User: The target is methylated-DNA--protein-cysteine methyltransferase from Rhodospirillales, a DNA repair protein that removes alkyl groups from guanine. The site of interest spans several of its loops and the helices beside them.

Target sequence: MNAPLARLTLNSPVGPLTLTAQDGAICAVRFAQSGPDNSDNPVLQEAAKQIFSYFARELKQFDLPLNLRGSDHNLAVWQEMLTIPYGETLTYGDIAQRIGSNPRAVGTACGANPIPLIVPCHRVIGKDGTLVGFSGGDGKKTKARLLDHEAPTLPLLAGL

Starting minibinder, 94 residues: SNLTNDEVIQILSDEAIALRKEVWAIEAEDNGSQEIIKKYEEAKVKLISAIARAADFLANAKLDDDQEMAVKTIIRVLGAQLYKVNKRLAELYQ

Predicted complex (target, then binder):
């Protein structure tokens, strides 16, 4: 029983995003143009709507069905990522402590995230503020753009 | 005698992480008492001071792109904690 994959490519401030769905749930996001669209899929249309609202700063928490597959460790890491609020971050060490793992293994799991943006691996940072482990789009630059989208530094500094 | 940019970033980062843990500890014991208000006010002073030092470093040091991104991230971590502290204090003073 193999449900067909549905795909939809969106334009965004961080470049093209290609969403993939199967069995009524999102299973992948890629920071690239990909293949022909079959955009009649309702979960992809809803995801597109939420992603547009996110970049318009109207949506701070995605509410979408997700089909995450991976090792028990990867799933535990991705579940911890989903708890990180918009505009906040955790370190790899913070997550490692919460799930009884180590920062290197957490970093590997962050890099293996099949649904970046919606599963917010951009909100996981190195102890010294380094932006590592993000494989989508332009790597560290895309991660920095998402973080600045969620918590712009200029308004913060102006408010002091 | 002079610290490198990466050494300053490490110091700012260590302080940001410690202050975030301090705020988490206050939140965990938060019973709305005057003692808790005092702890939040003390954390607020530290957060404002840490943000000011990170912002001064960002404005005045010769940073490469990675260093600039790191300092901005440190400021975001501190800012998220300051927002949480200010929000809770406003609730407690009502």
């Amino acid at each position: 029983m193999n449900a067909p994959l549905a795909r939809l490519t969106l334009n965004s401030p961080v470049g093209p995003l290609t969403l993939t769905a199967q069995d009524g749930a999102i299973c992948a996001v890629r920071f690239a143009q990909s293949g022909p669209d079959n955009s009649d899929n309702p979960v992809l249309q809803e995801a597109a709507k939420q992603i547009f609202s996110y970049f318009a700063r109207e949506l701070k928490q995605f509410d979408l069905p997700l089909n995450l597959r991976g090792s028990d460790h990867n799933l535990a890491v991705w579940q911890e990522m989903l708890t990180i609020p918009y505009g906040e971050t955790l370190t790899y060490g913070d997550i490692a402590q919460r799930i009884g793992s180590n920062p290197r293994a957490v970093g590997t799991a962050c890099g293996a995230n099949p649904i970046p943006l919606i599963v917010p691996c951009h909100r996981v940072i190195g102890k010294d503020g380094t932006l590592v482990g993000f494989s989508g789009g332009d790597g560290k630059k895309t991660k920095a753009r998402l973080l600045d989208h969620e918590a712009p530094t200029l308004p913060l500094l102006a408010g002091l | 005698s002079n610290l490198t940019n990466d050494e300053v970033i490490q110091i700012l980062s260590d302080e940001a992480i410690a202050l975030r843990k301090e705020v988490w500890a206050i939140e965990a014991e938060d019973n709305g008492s005057q003692e808790i208000i005092k702890k939040y006010e003390e954390a607020k002073v530290k957060l404002i001071s840490a943000i000011a030092r990170a912002a001064d470093f960002l404005a005045n040091a010769k940073l490469d792109d990675d260093q600039e991104m790191a300092v901005k991230t440190i400021i975001r971590v501190l800012g998220a904690q300051l927002y949480k502290v200010n929000k809770r204090l406003a609730e407690l003073y009502q």

What does this site offer a binder?

Expert: It mixes charged and nonpolar surfaces. The target has a loop running through K127, D128 and G129, acidic groups at E88, D94 and D148, lysines at K140 and K141, and a leucine-rich stretch that includes L154, L156 and L157. All structures and binding effects discussed here are computed predictions, not laboratory measurements.

User: The first step is D66→L on the binder. What happens?

Expert: The predicted effect is negative. The edit replaces an acidic side chain on helix 3 with a nonpolar one. Neither version can be placed reliably on the target, so contacts cannot explain the result. The start remains the best design so far.

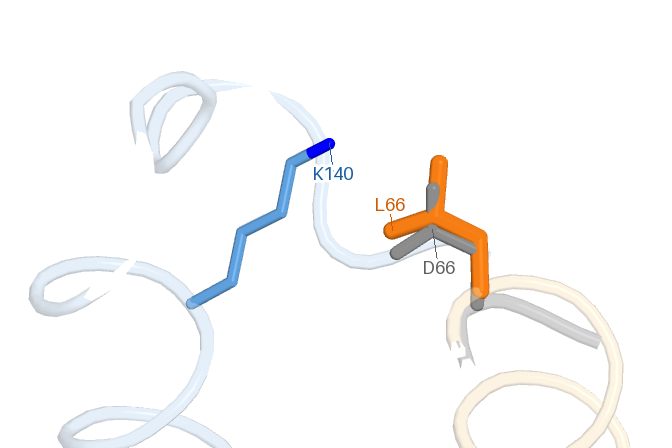
D66→L is shown near target K140, with the old side chain gray, the new one orange and target residues blue. In every panel, a dashed line is a polar contact in that particular model; the discussion ignores those that don't recur across predictions.

User: What about R20→W?

Expert: This is a predicted loss, and the edit is dropped. A flexible, positive side chain on helix 1 becomes a bulky aromatic one, but the binder's position is uncertain before and after, leaving the cause open.

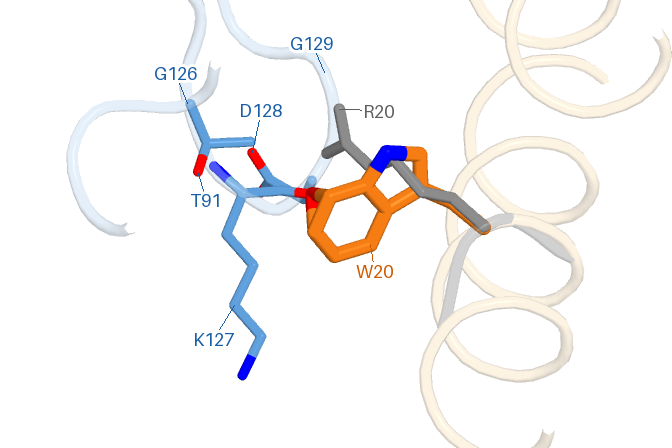
R20→W is shown with target T91 and G126 through G129, the old binder laid onto the new pose.

User: And Q10→K/A55→L together?

Expert: The modelled interaction gets weaker than the start's, so neither is kept. Helix 1 gains a positive charge and helix 2 a larger nonpolar group. There is still no dependable binding geometry, and the two effects cannot be separated.

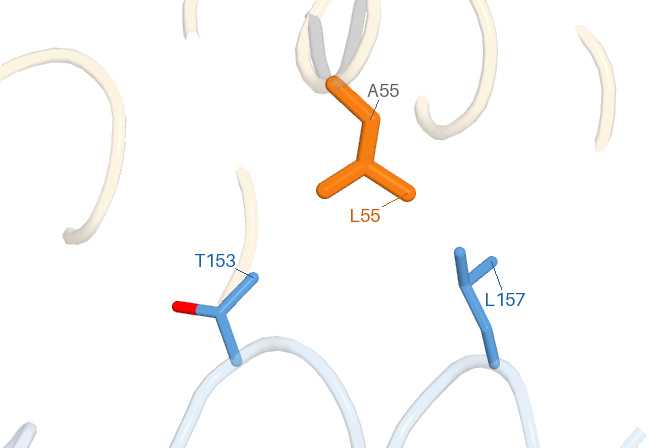
A55→L is shown with target T153 and L157, the old binder laid onto the new pose.

User: How does I74→H/R76→L fare?

Expert: It gives a predicted loss against the start, which stays in place. On helix 3, a nonpolar side chain turns polar and a charged one turns nonpolar. With no trustworthy arrangement for either complex, the loss cannot be traced to a contact or to one edit.

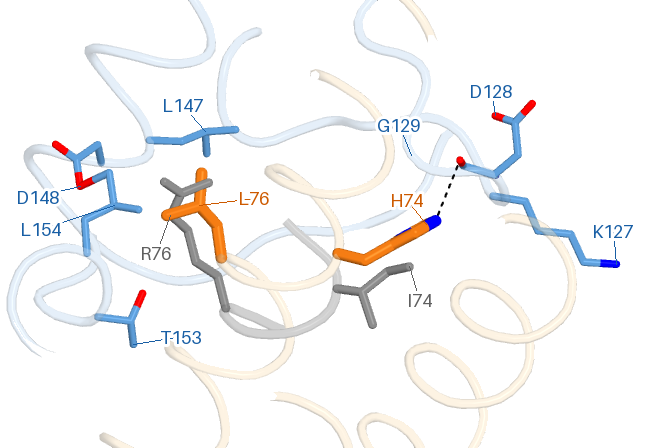
I74→H/R76→L is shown with target residues including K127, D128, L147 and D148.

User: What does S13→G do?

Expert: It brings a predicted gain and becomes the best design so far. The binder, previously without a settled position, now has one, with G13 on helix 1 just grazing target D128. Glycine has no side chain, so a reasonable inference is that it lets the helix approach this target loop more closely than serine does.

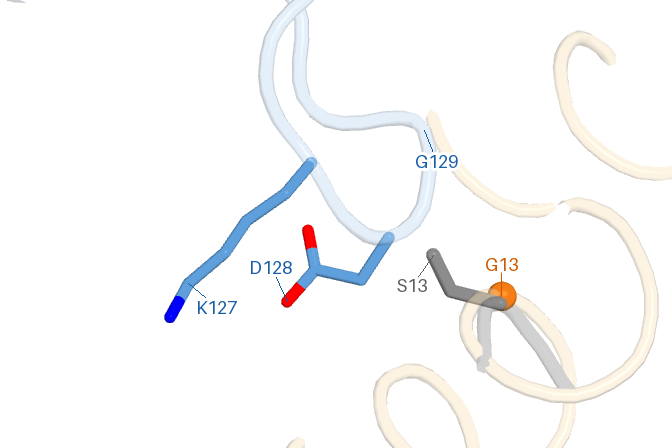
S13→G is shown with target K127, D128 and G129.

User: With G13 carried forward, what comes of R20→V?

Expert: A large predicted loss follows. Binder R20 forms a salt bridge with target D94 and a hydrogen bond to the backbone of target T89. Valine's short, nonpolar side chain can do neither, which probably explains why the variant no longer docks convincingly. R20 stays.

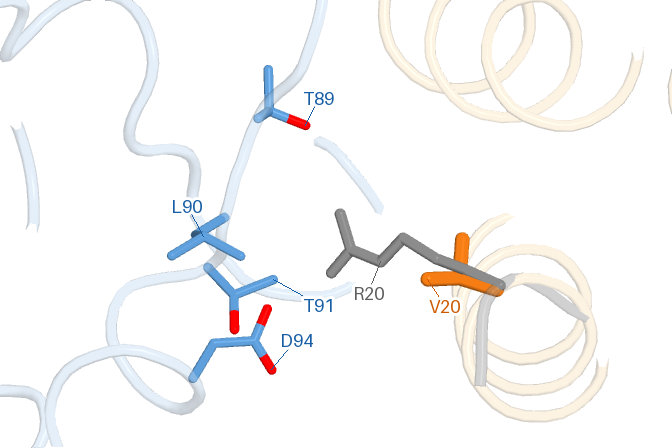
R20→V is shown with target T89, L90, T91 and D94, the variant laid onto the earlier design's pose.

User: What about reversing a charge with E91→K?

Expert: The predicted effect is neutral, and the edit is not kept. Neither glutamate nor lysine at this helix 3 position keeps a lasting contact with the target, so its charge seems to matter little.

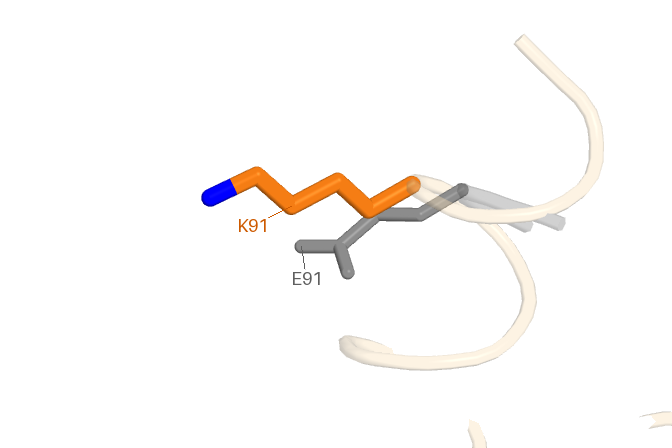
E91→K is shown, with no target residue close enough to draw.

User: How about I17→D?

Expert: The modelled interaction gets much stronger, making this the best design so far. On helix 1, I17 only brushes target T91, whereas D17 rests against target K127. Elsewhere, binder D14 gains a salt bridge with that lysine, and binder I9 and A70 settle against target D128 and G129, respectively.

There are costs. D17 lies near the like charge of target D94, binder R20 loses its hydrogen bond to target T89, and binder I51 and I75 leave target L160 and T153. An acidic group beside the lysine plausibly favors a closer fit around its loop that outweighs these.

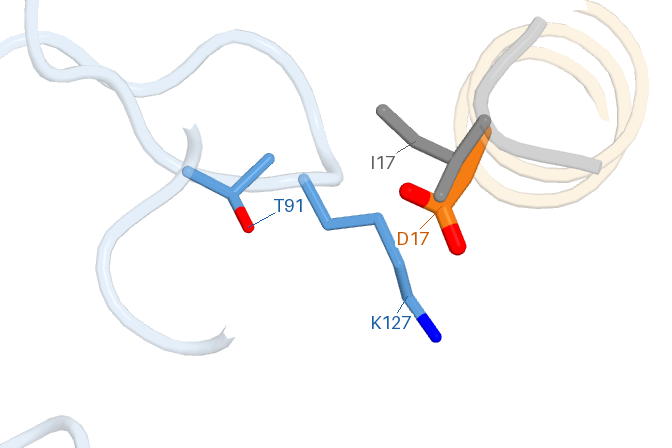
I17→D is shown with target T91 and K127.

User: Building on that, what does K72→R/I75→L do?

Expert: The predicted effect is positive, and both edits join the best design so far. Neither helix 3 position touches the target consistently, before or after. Elsewhere, binder K21 gains a salt bridge with target D94 as binder W24 loses contact with it, and binder Q81 gains a hydrogen bond to target E88. These conservative edits may act indirectly by adjusting how the helices sit, and neither can be credited alone.

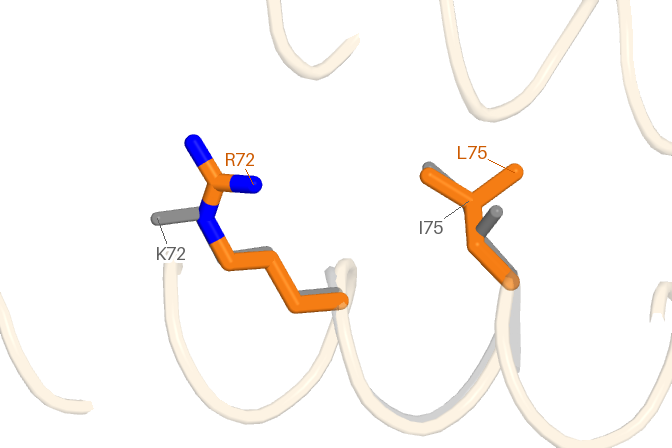
K72→R/I75→L is shown, with no target residue close enough to draw.

User: What happens with I74→R?

Expert: The predicted effect is strongly negative, so I74 stays. This helix 3 isoleucine lies against target D128. Arginine keeps that contact and adds a hydrogen bond to the backbone of target K127, while binder I51 and L75 reach target L156 and L160. However, binder I9 comes away from target D128. The long, charged side chain may disturb the fit at the loop, though the contacts alone do not explain so large a loss.

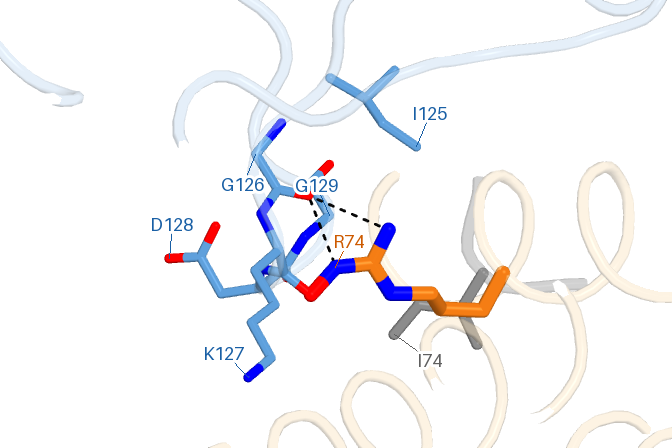
I74→R is shown with target I125 through G129.

User: And R76→K?

Expert: The modelled interaction is essentially unchanged, and R76 is retained. From helix 3, the arginine leans on target L147 and forms a salt bridge with target D148. Lysine preserves both, lies against D148 and hydrogen-bonds to the backbone of target A144, while binder I51 picks up target L156. Either long, positive side chain appears to suit this spot.

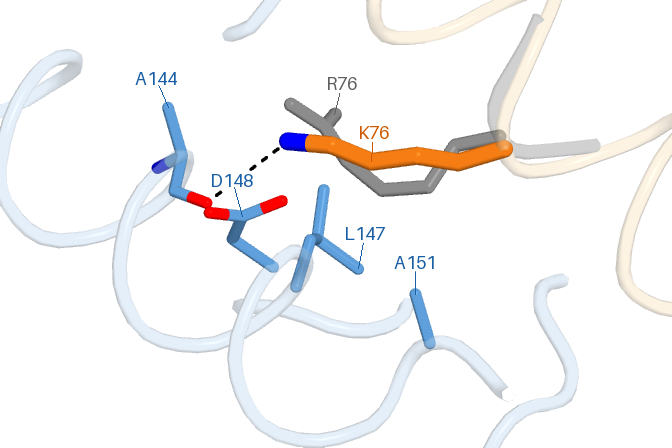
R76→K is shown with target A144, L147, D148 and A151.

User: What is the result of D66→L/Y83→N?

Expert: The pair produces a large predicted loss and is discarded. Binder D66 forms a salt bridge with target K140, which leucine merely skims. Farther along helix 3, Y83 sits against target P152 and L154, while the smaller, polar asparagine holds no stable contact. Binder I48 also loses target L156, which binder I51 now meets, and binder Q81 loses its hydrogen bond to target E88. Both the lost charge pair and the lost nonpolar packing could contribute, but this step does not separate them.

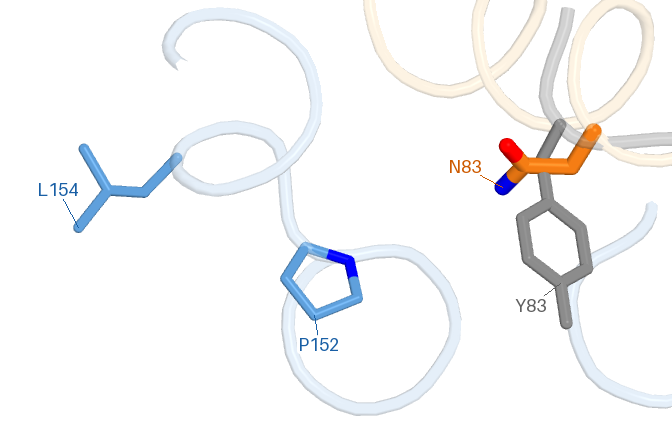
Y83→N is shown with target P152 and L154.

User: How does G13→K turn out?

Expert: The modelled interaction gets far weaker, so G13 stays. Glycine lightly touches target K127 and D128, and with lysine the binder has no reliable placement. Although lysine could in principle pair with D128, glycine does better than both serine and lysine here, suggesting that room matters more than charge.

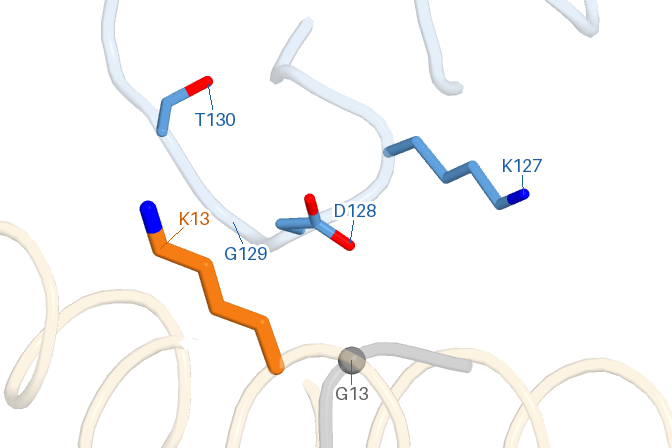
G13→K is shown with target K127 through T130.

User: What about Q67→E?

Expert: There is no appreciable predicted change, and Q67 is kept. Neither side chain at this helix 3 position engages the target steadily. Binder I51 gains a contact with target L156, without evident benefit.

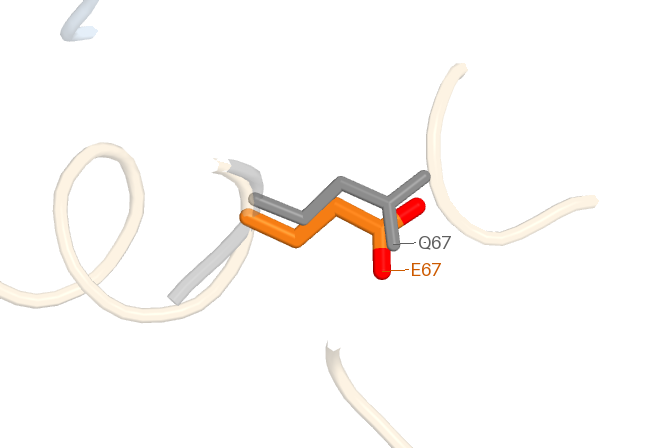
Q67→E is shown, with no target residue close enough to draw.

User: And the same exchange on helix 1, Q10→E?

Expert: The modelled interaction stays about level, so the edit is not carried forward. Glutamine makes glancing contact with target K127 and D128, and glutamate makes none that persists. Those light contacts apparently contribute little.

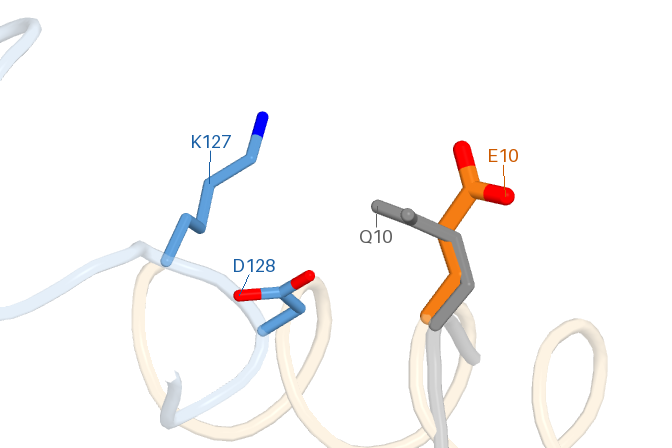
Q10→E is shown with target K127 and D128.

User: What does M69→Y do?

Expert: It causes a predicted loss, and M69 stays. This helix 3 methionine nestles against target L131, K140 and K141. Tyrosine keeps K140 and reaches target A144 but gives up L131 and K141, and binder I48 loses target L156. A flexible, nonpolar chain probably fits among the leucine and the lysine stems better than a rigid ring does.

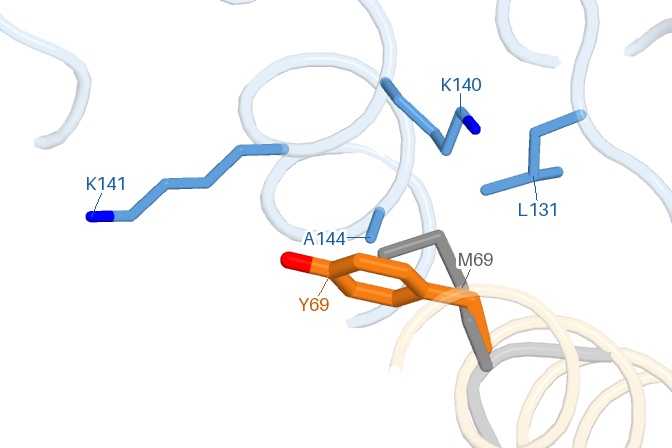
M69→Y is shown with target L131, K140, K141 and A144.

User: Which design comes out best overall?

Expert: The one carrying S13→G/I17→D/K72→R/I75→L. It shows a large predicted gain over the start, and its interface is modelled with confidence.

Its sequence: SNLTNDEVIQILGDEADALRKEVWAIEAEDNGSQEIIKKYEEAKVKLISAIARAADFLANAKLDDDQEMAVRTILRVLGAQLYKVNKRLAELYQ

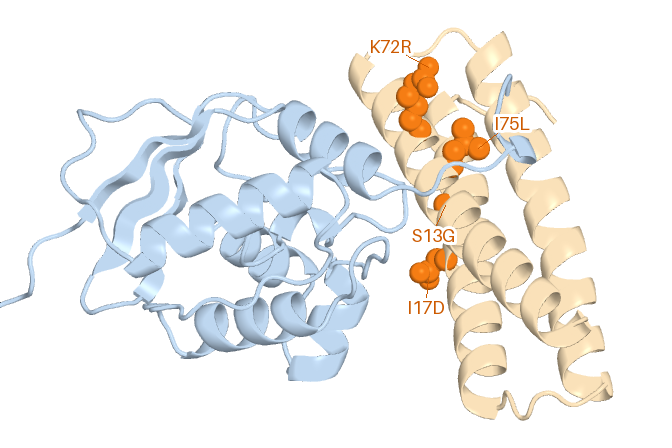
The whole complex is shown with the target pale blue, the binder pale orange and side chains that differ from the start as orange spheres.

User: So what does this target want from a binder?

Expert: The predictions favor a close fit around the target's K127 to G129 loop. On binder helix 1, that means glycine at 13 and acidic side chains at 14 and 17 beside target K127. Binder I9, A70, T73 and I74 also line this loop, while positive R20 and K21 pair with target D94.

Along helix 3, they favor flexible, nonpolar M69 against target L131, and arginine or lysine at 76 for target D148. Acidic D66 by target K140 and aromatic Y83 by target P152 and L154 look worth keeping, though in the docked design they are only changed together. Binder Q81 and K84 meet target E88, binder W24 covers target L90, and binder I48, I51 and L82 meet the leucine-rich stretch, but no edit tests these directly.

The predictions disfavor serine or lysine at binder position 13, valine or tryptophan at 20, leucine at 66, tyrosine at 69 and arginine at 74. The charge edits Q10→E, Q67→E and E91→K, at positions with little or no target contact, make no appreciable predicted difference.